# A nanobody against an archaeal DUF424 domain-containing protein

Target sequence: MISIRIYQRGNDLLLGACDEKLLGKKFEDGKFQIDVRREFYDGERITPEALKKLLEDATIANLVGKDTIKCAIEAGFVDPECIIKIKGVPHAQMVRMLQ

Starting nanobody (VHH): QVQLQESGGGLVQAGGSLRLSCTTSGFTFNILLISWFRQAPGEEREFVGAIEYARSKTYYADSVKGRFTISRDNAKNTFYLQMNSLKTEDTAVYYCAALVLFPSYSGPQDIDYYWGQGTQVTVSS

Modelled complex:
Amino acid sequence: MISIRIYQRGNDLLLGACDEKLLGKKFEDGKFQIDVRREFYDGERITPEALKKLLEDATIANLVGKDTIKCAIEAGFVDPECIIKIKGVPHAQMVRMLQ
Amino acid sequence: QVQLQESGGGLVQAGGSLRLSCTTSGFTFNILLISWFRQAPGEEREFVGAIEYARSKTYYADSVKGRFTISRDNAKNTFYLQMNSLKTEDTAVYYCAALVLFPSYSGPQDIDYYWGQGTQVTVSS
């Protein structure tokens, strides 16, 4: 399952999404860290199929974890060559540029 | 923090070509979008084009479509603006800018713009 929170920020619809099992965990590699803070990511539990549909509506998304990132790749919003991993945990941010 | 440095500006004759570079450093995986803007003296800053960081989808202002191309080299953390068929009206200071989201540090989300210092492009007739 995927945990998701939705934020309205002006004209932006921002999704914070992660694999449920990563909630509350931290991953560090030198200067860089992924902090899967519950305040940002802990919300509704949804299926991968539901996430793909929500990504069509989002203007910005912050995405953590293998299952979450796979959804964004399959939906065409994230290129695998543009993903960075920390301790084997993938992270990506996407934007849909609006006119 | 994200830092950007433009390079490659200069003087070129109309009809010529020039390639600008924007080298990024710092927390680059937090970048949402890399954009190019330009500003001629006495004019407002004008959008030129952008590239989505996560999938390399590009967007261009109508005034440059077909002449300008944005590309990237991930190994060098560098974005390029290839400018072909240059016109005198393309004369401006060119800026790259990064839209960045920091979800980890000061609240649920912080969205900031980071700007390079600019590089001059002069197109002579």
């Amino acid at each position: 399952m995927i945990s998701i929170r939705i934020y309205q920020r002006g004209n932006d619809l921002l999704l914070g999404a992660c694999d449920e099992k990563l909630l509350g965990k931290k991953f560090e590699d030198g200067k860089f860290q992924i902090d899967v803070r519950r305040e940002f990511y802990d919300g509704e539990r949804i299926t991968p199929e539901a996430l793909k549909k929500l990504l069509e509506d989002a203007t910005i998304a912050n995405l953590v974890g293998k299952d979450t990132i796979k959804c964004a790749i399959e939906a065409g919003f994230v290129d695998p060559e543009c993903i960075i991993k920390i301790k084997g945990v993938p992270h990506a941010q996407m934007v849909r540029m609006l006119q | 923090q994200v830092q950007l440095q433009e390079s490659g500006g200069g003087l070129v004759q109309a009809g010529g070509s020039l390639r600008l570079s924007c080298t990024t450093s710092g927390f680059t995986f937090n970048i949402l979008l890399i954009s190019w803007f330009r500003q001629a003296p006495g004019e407002e800053r004008e959008f030129v084009g952008a590239i989505e960081y996560a999938r390399s989808k590009t967007y261009y202002a109508d005034s440059v479509k077909g002449r300008f191309t944005i590309s990237r080299d991930n190994a060098k953390n560098t974005f390029y603006l290839q400018m072909n068929s240059l016109k005198t009206e393309d004369t401006a200071v060119y800026y790259c800018a990064a839209l960045v989201l920091f979800p980890s540090y000061s609240g649920p989300q912080d969205i900031d713009y980071y700007w390079g210092q600019g590089t001059q492009v002069t197109v002579s007739s």

The site on the DUF424 protein spanned strands, helices and loops. In the starting design, the binder's CDR1 lay against target F32, I84, H91 and Q93. CDR2 met target G76 to D79 and M94, V95 and M97, while CDR3 reached target Y7, R9, L14, R37 and F40. Numbering is sequential along each chain and follows no antibody scheme.

All structures and binding effects described here were computed, and none was measured. A script chose the substitutions and applied them to the best design so far, called the incumbent.

## CDR2 and the target loop around V78

Once E52I, R55I and Y59W were introduced, the nanobody became a much weaker predicted binder. In the incumbent, binder E52 had rested on target V95 and binder Y59 on target M97. Binder R55 had hydrogen-bonded to the backbone of target G76 while lying against F77 and V78. The new design could not be placed with confidence, so its contacts were unknown, and no single substitution could be blamed.

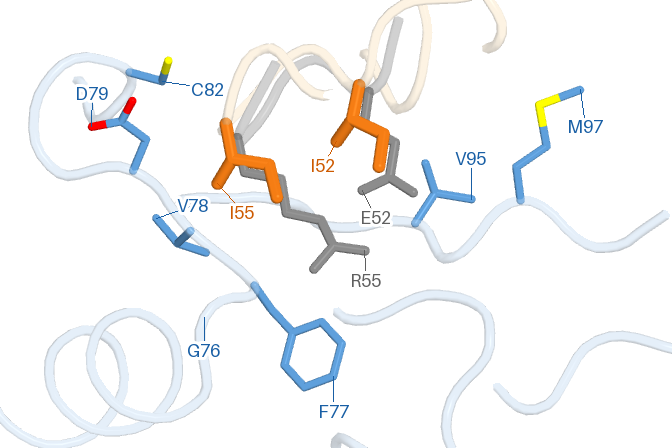
R55I and E52I overlaid on the earlier pose near target G76, F77, V78 and V95, with old side chains gray, new ones orange and target residues blue. In every panel, a dashed line is a polar contact in that particular model; a bond that most other predictions lack is treated as absent in the text.

For A54G, the direction of predicted binding was downward. Binder A54 had nestled against target V78 and M94 and shared a main-chain hydrogen bond with target D79. No reliable pose emerged for the glycine design. Removing the methyl group may have both emptied a small hydrophobic space and loosened the loop.

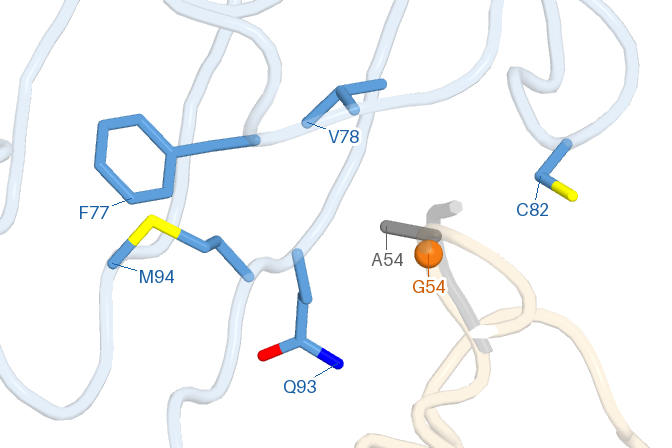
A54G beside target V78, C82 and M94.

R55L alone was computed to be unfavorable for binding, and it too left the pose uncertain. Leucine can mimic the nonpolar stem of arginine, but its side chain cannot donate a hydrogen bond to the backbone of target G76. That may explain the loss, and would also apply to the earlier isoleucine.

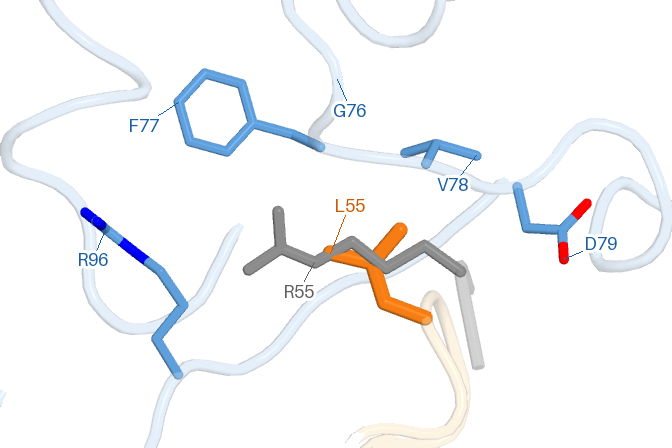
R55L beside target G76, F77 and V78.

## CDR3 and CDR1 on the target's strands

Q109W seemed not to matter for predicted binding, and it was not kept. Binder Q109 had touched target L14 and made a backbone hydrogen bond to target R9. Tryptophan preserved both and added packing against target Y7 and R9. Elsewhere, binder F29 reached target I34, but binder L101 lost its backbone hydrogen bond to target Q93, so gains and losses may have cancelled.

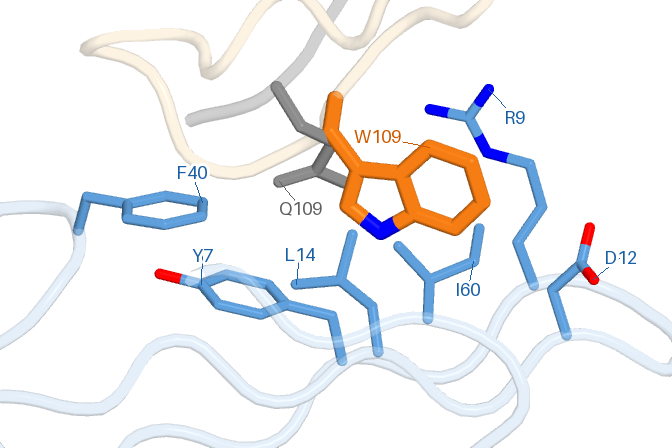
Q109W among target Y7, R9 and L14.

The model suggested that F29S, N30L and P103W together left affinity about where it was. Binder F29 had contacted target F32, I84, I86 and H91, of which serine retained only I84. Binder L30 kept that position's backbone bond to target Q93. At binder position 103, tryptophan exchanged proline's contacts with target R37 and F40 for target Y7, L14, N62 and Q93, including a hydrogen bond to Q93. Binder L33 and L101 stopped packing against target V95 and Q93, respectively. The tryptophan may have offset these losses, but the starting design remained the incumbent.

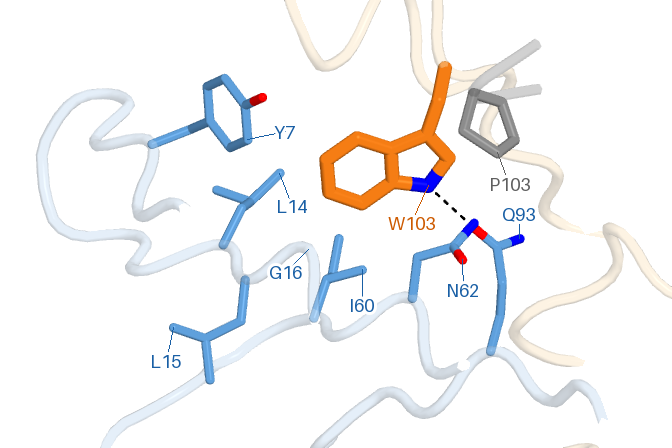
P103W among target Y7, L14, N62 and Q93.

With P108D, Q109Y and D110E in place, the nanobody became a tighter predicted binder, and this design became the incumbent. Binder P108 had leaned on target Y7, whereas aspartate formed a salt bridge with target R9. Binder Y109 covered target Y7, R9 and L14 and kept the backbone bond to R9, while binder E110 made no lasting contact. As with Q109W, binder F29 gained target I34 and binder L101 lost its bond to target Q93. That resemblance made the new charge pair a plausible source of the gain, although no design isolated it.

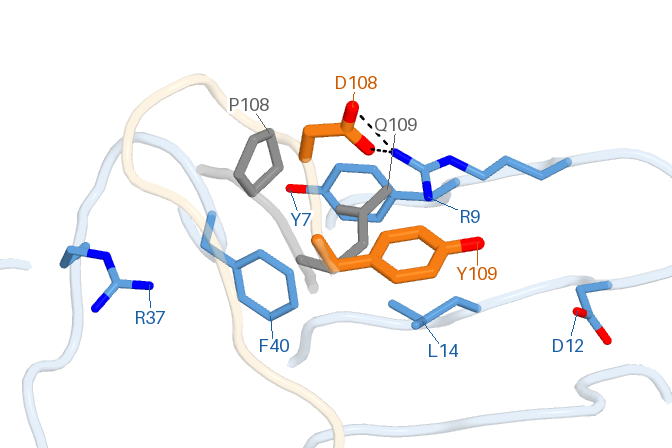
Q109Y and P108D near target Y7, R9 and L14.

## CDR1 near target I84 and Q93

Predicted binding moved in neither direction with T28I, and the incumbent stayed. Binder T28 had only grazed target F32 and I84. Isoleucine settled against I84, a natural hydrophobic pairing, but binder A54 lost contact with target M94.

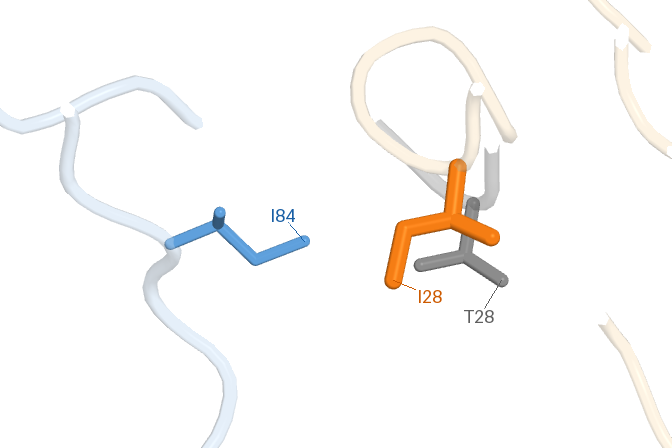
T28I beside target I84.

The computed effect of N30T was favorable, and the substitution was carried forward. Both residues made a backbone hydrogen bond to target Q93, so the direct contact did not explain the gain. Binder L101 recovered its own backbone bond to Q93, while binder F29 let go of target I34 and I86. The β-branched threonine may have shaped CDR1 so that both loops could engage target Q93.

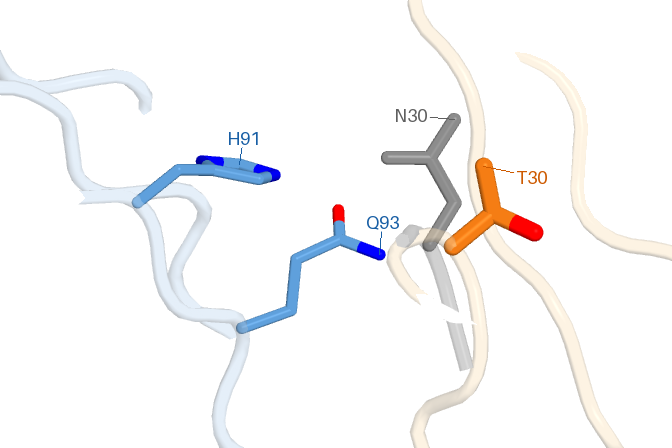
N30T near target H91 and Q93.

## The CDR1 and CDR3 flanks

T28I, S104G and Y109P together seemed to help predicted binding, and all three entered the incumbent. Binder I28 lay against target F32 and I84, where threonine had held no stable contact. Binder G104 kept serine's backbone bond to target R37. Binder P109 retained tyrosine's contacts with target Y7, R9, L14 and F40, including the backbone bond to R9. Binder F29 lost target I84, and the salt bridge from binder D108 to target R9 disappeared, so that bridge was evidently dispensable here. Proline may have stiffened the loop while glycine eased a turn, but the three contributions could not be separated.

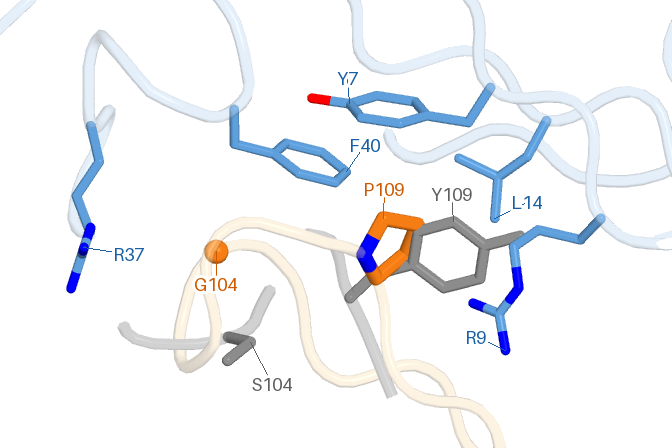
Y109P and S104G near target Y7, R9, L14, R37 and F40.

The model suggested that the reversion T30N left affinity lower than before. The backbone bond from this position to target Q93 survived, and binder F29 gained packing with target I84 and I86 and a backbone bond to target H91. However, binder I28 lost target F32, binder A54 lost target M94, and binder L101 lost its bond to target Q93. Threonine had now been preferred to asparagine in two backgrounds, and it stayed.

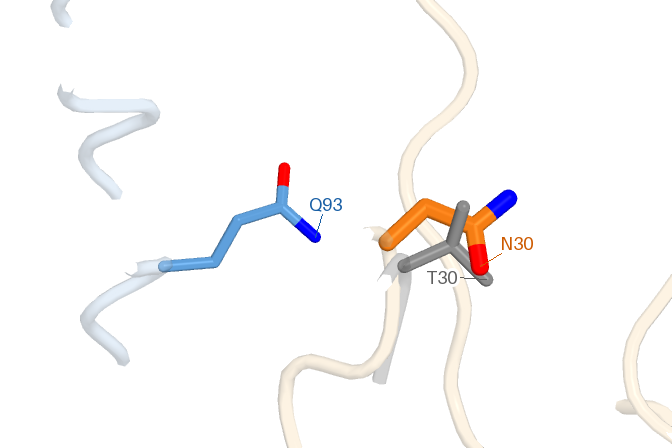
T30N beside target Q93.

Once F29P was introduced, the nanobody was predicted to bind more weakly, and the design was set aside. Phenylalanine had contacted target F32 and H91, whereas proline contacted target F32 and I84. Serine had been tolerated here alongside other substitutions, so proline's constraint on the backbone may have mattered as well as the missing ring.

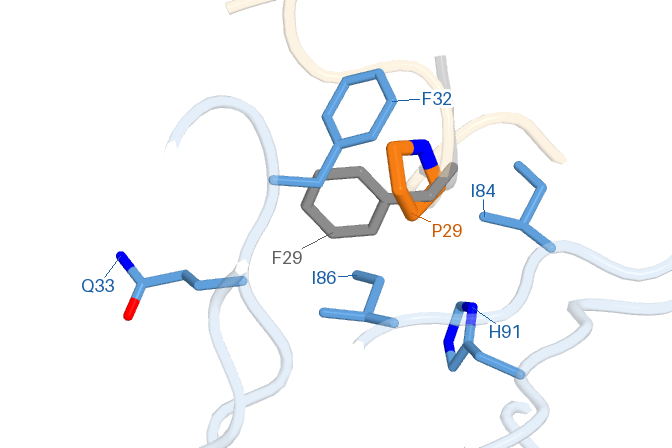
F29P among target F32, I84 and H91.

## The region around target V78 and V95, and neighboring loops

E52F sent predicted binding sharply downward. Glutamate had lain against target V95, while phenylalanine contacted target M97 instead. Binder A54 lost target M94, and target Q93 gained a backbone bond from binder F29 but lost the one from binder L101. Together with the earlier design containing E52I, this suggested that bulky hydrophobic residues suited position 52 poorly, despite its nonpolar neighbors.

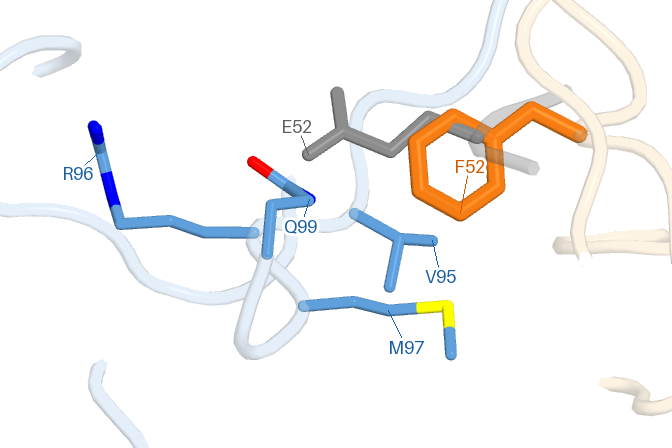
E52F near target V95 and M97.

The combination of I28L, A54L and P103V was computed to be strongly unfavorable. Binder L28 did not sustain isoleucine's contacts with target F32 and I84. Binder V103 kept target F40 and added a backbone bond to target R37. Binder L54 met target C82, A92 and Q93, giving up alanine's contacts with target V78, M94 and D79. Hydrogen bonds from binder R55, N74 and L101 to target G76, E81 and Q93, respectively, also vanished. A new bond from binder F29 to target Q93 and packing of binder I111 on target I60 did not compensate. Leucine may have been too large for position 54 and displaced CDR2, though it was not tested alone.

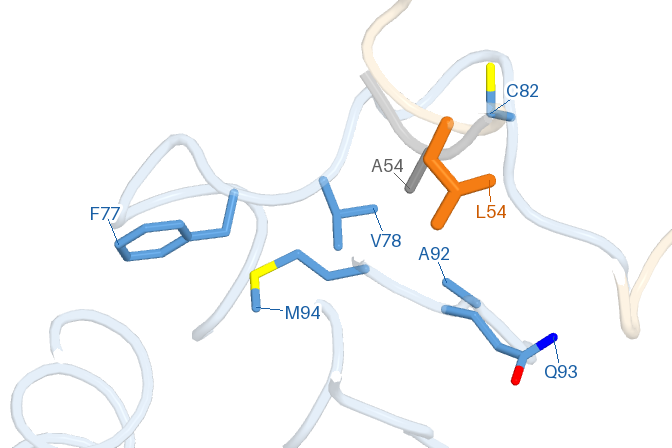
A54L among target V78, C82, A92, Q93 and M94.

L32W, A54V and G107S seemed to hurt predicted binding severely, and the incumbent again stood. Binder L32 had fitted against target I60, Q93 and V95, binder A54 had sat on target V78 and M94, and binder G107 had only brushed target Y7 and E39. The new design gave no trustworthy pose. Crowding at position 32 or 54 was a possible cause, but there were no new contacts to confirm it.

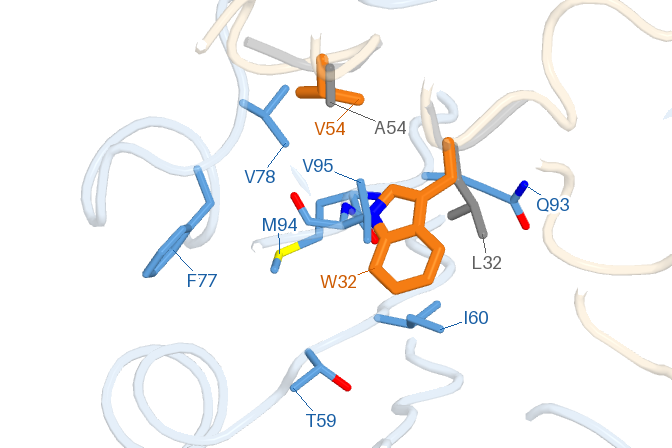
A54V and L32W overlaid on the earlier pose near target I60, V78, Q93, M94 and V95.

## CDR3 near target F40 and I60, with CDR1

The model suggested that G26N, P103L and I111N left affinity far lower than before. Binder G26 had skimmed target F32, and asparagine found no stable partner. Binder L103 touched target F40 as proline had. Binder N111 replaced faint contacts with target L14 and I60 by a hydrogen bond to target R9, while binder L101 lost its bond to target Q93. These modest changes did not explain so large a drop, and replacing a glycine and a proline may have altered the loops' shapes.

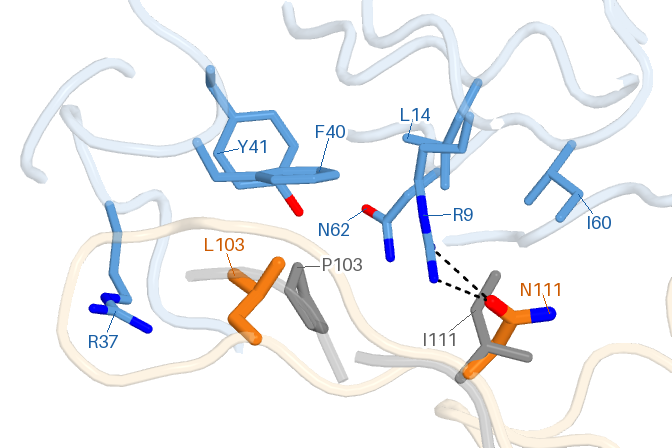
P103L and I111N near target R9, L14, F40 and I60.

With T30D, Y105R and I111L introduced, the nanobody became a weaker predicted binder. Binder D30 kept the backbone bond to target Q93. Binder R105 made a backbone bond to target R37, where tyrosine had lacked a lasting contact, and binder L111 sat more firmly on target I60. As with T30N, binder F29 gained target I84 and I86, binder I28 lost target F32, and binder L101 lost its bond to target Q93. The shared pattern pointed toward the loss of threonine, without proving it.

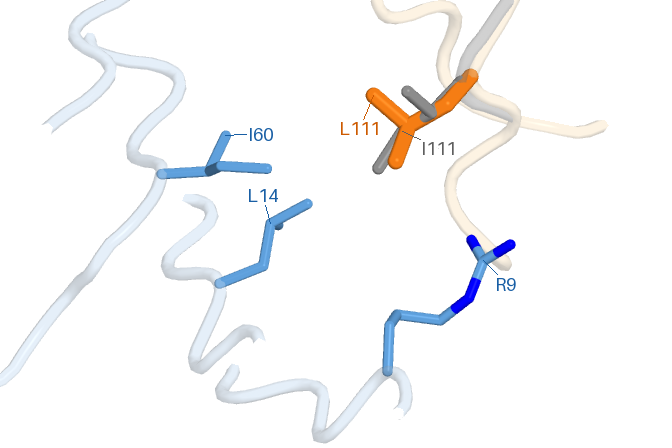
I111L near target R9, L14 and I60.

## The whole interface

The best design carried T28I, N30T, S104G, P108D, Q109P and D110E relative to the start. It was predicted to bind far better than the starting nanobody, and its interface was modelled with confidence.

Final sequence: QVQLQESGGGLVQAGGSLRLSCTTSGFIFTILLISWFRQAPGEEREFVGAIEYARSKTYYADSVKGRFTISRDNAKNTFYLQMNSLKTEDTAVYYCAALVLFPGYSGDPEIDYYWGQGTQVTVSS

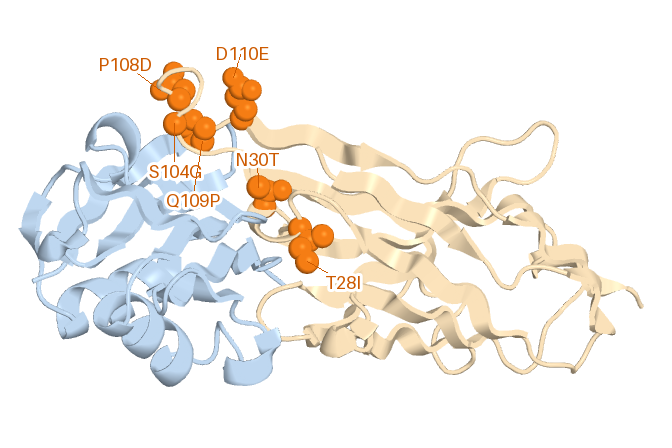
The final complex, with the target pale blue, the binder pale orange and side chains that differ from the start as orange spheres.

In CDR2, the predictions favored the original residues: a small alanine at binder position 54 against target V78, D79 and M94, arginine at 55 reaching the backbone of target G76, and glutamate at 52 beside target V95. In CDR1 they favored hydrophobic I28 and aromatic F29 around target F32, threonine at 30, and leucine at 32 against target I60 and V95. Target Q93 took backbone hydrogen bonds from binder T30 and L101. The second bond was missing from many poorer designs, though also from one that improved.

CDR3 was more adaptable. The favored arrangement placed binder L101 on target L14, binder P103 on target F40, binder G104 by target R37, and a compact proline at 109 against target Y7, R9, L14 and F40. The predictions argued against glycine at binder position 54, proline at 29, asparagine at 30 and hydrophobic replacements at 52 or 55. Larger residues at 54 also fared badly, although they were tried only in combination. Added contacts alone were an unreliable guide, and the models appeared to favor side chains that kept the loops seated and their backbone hydrogen bonds intact.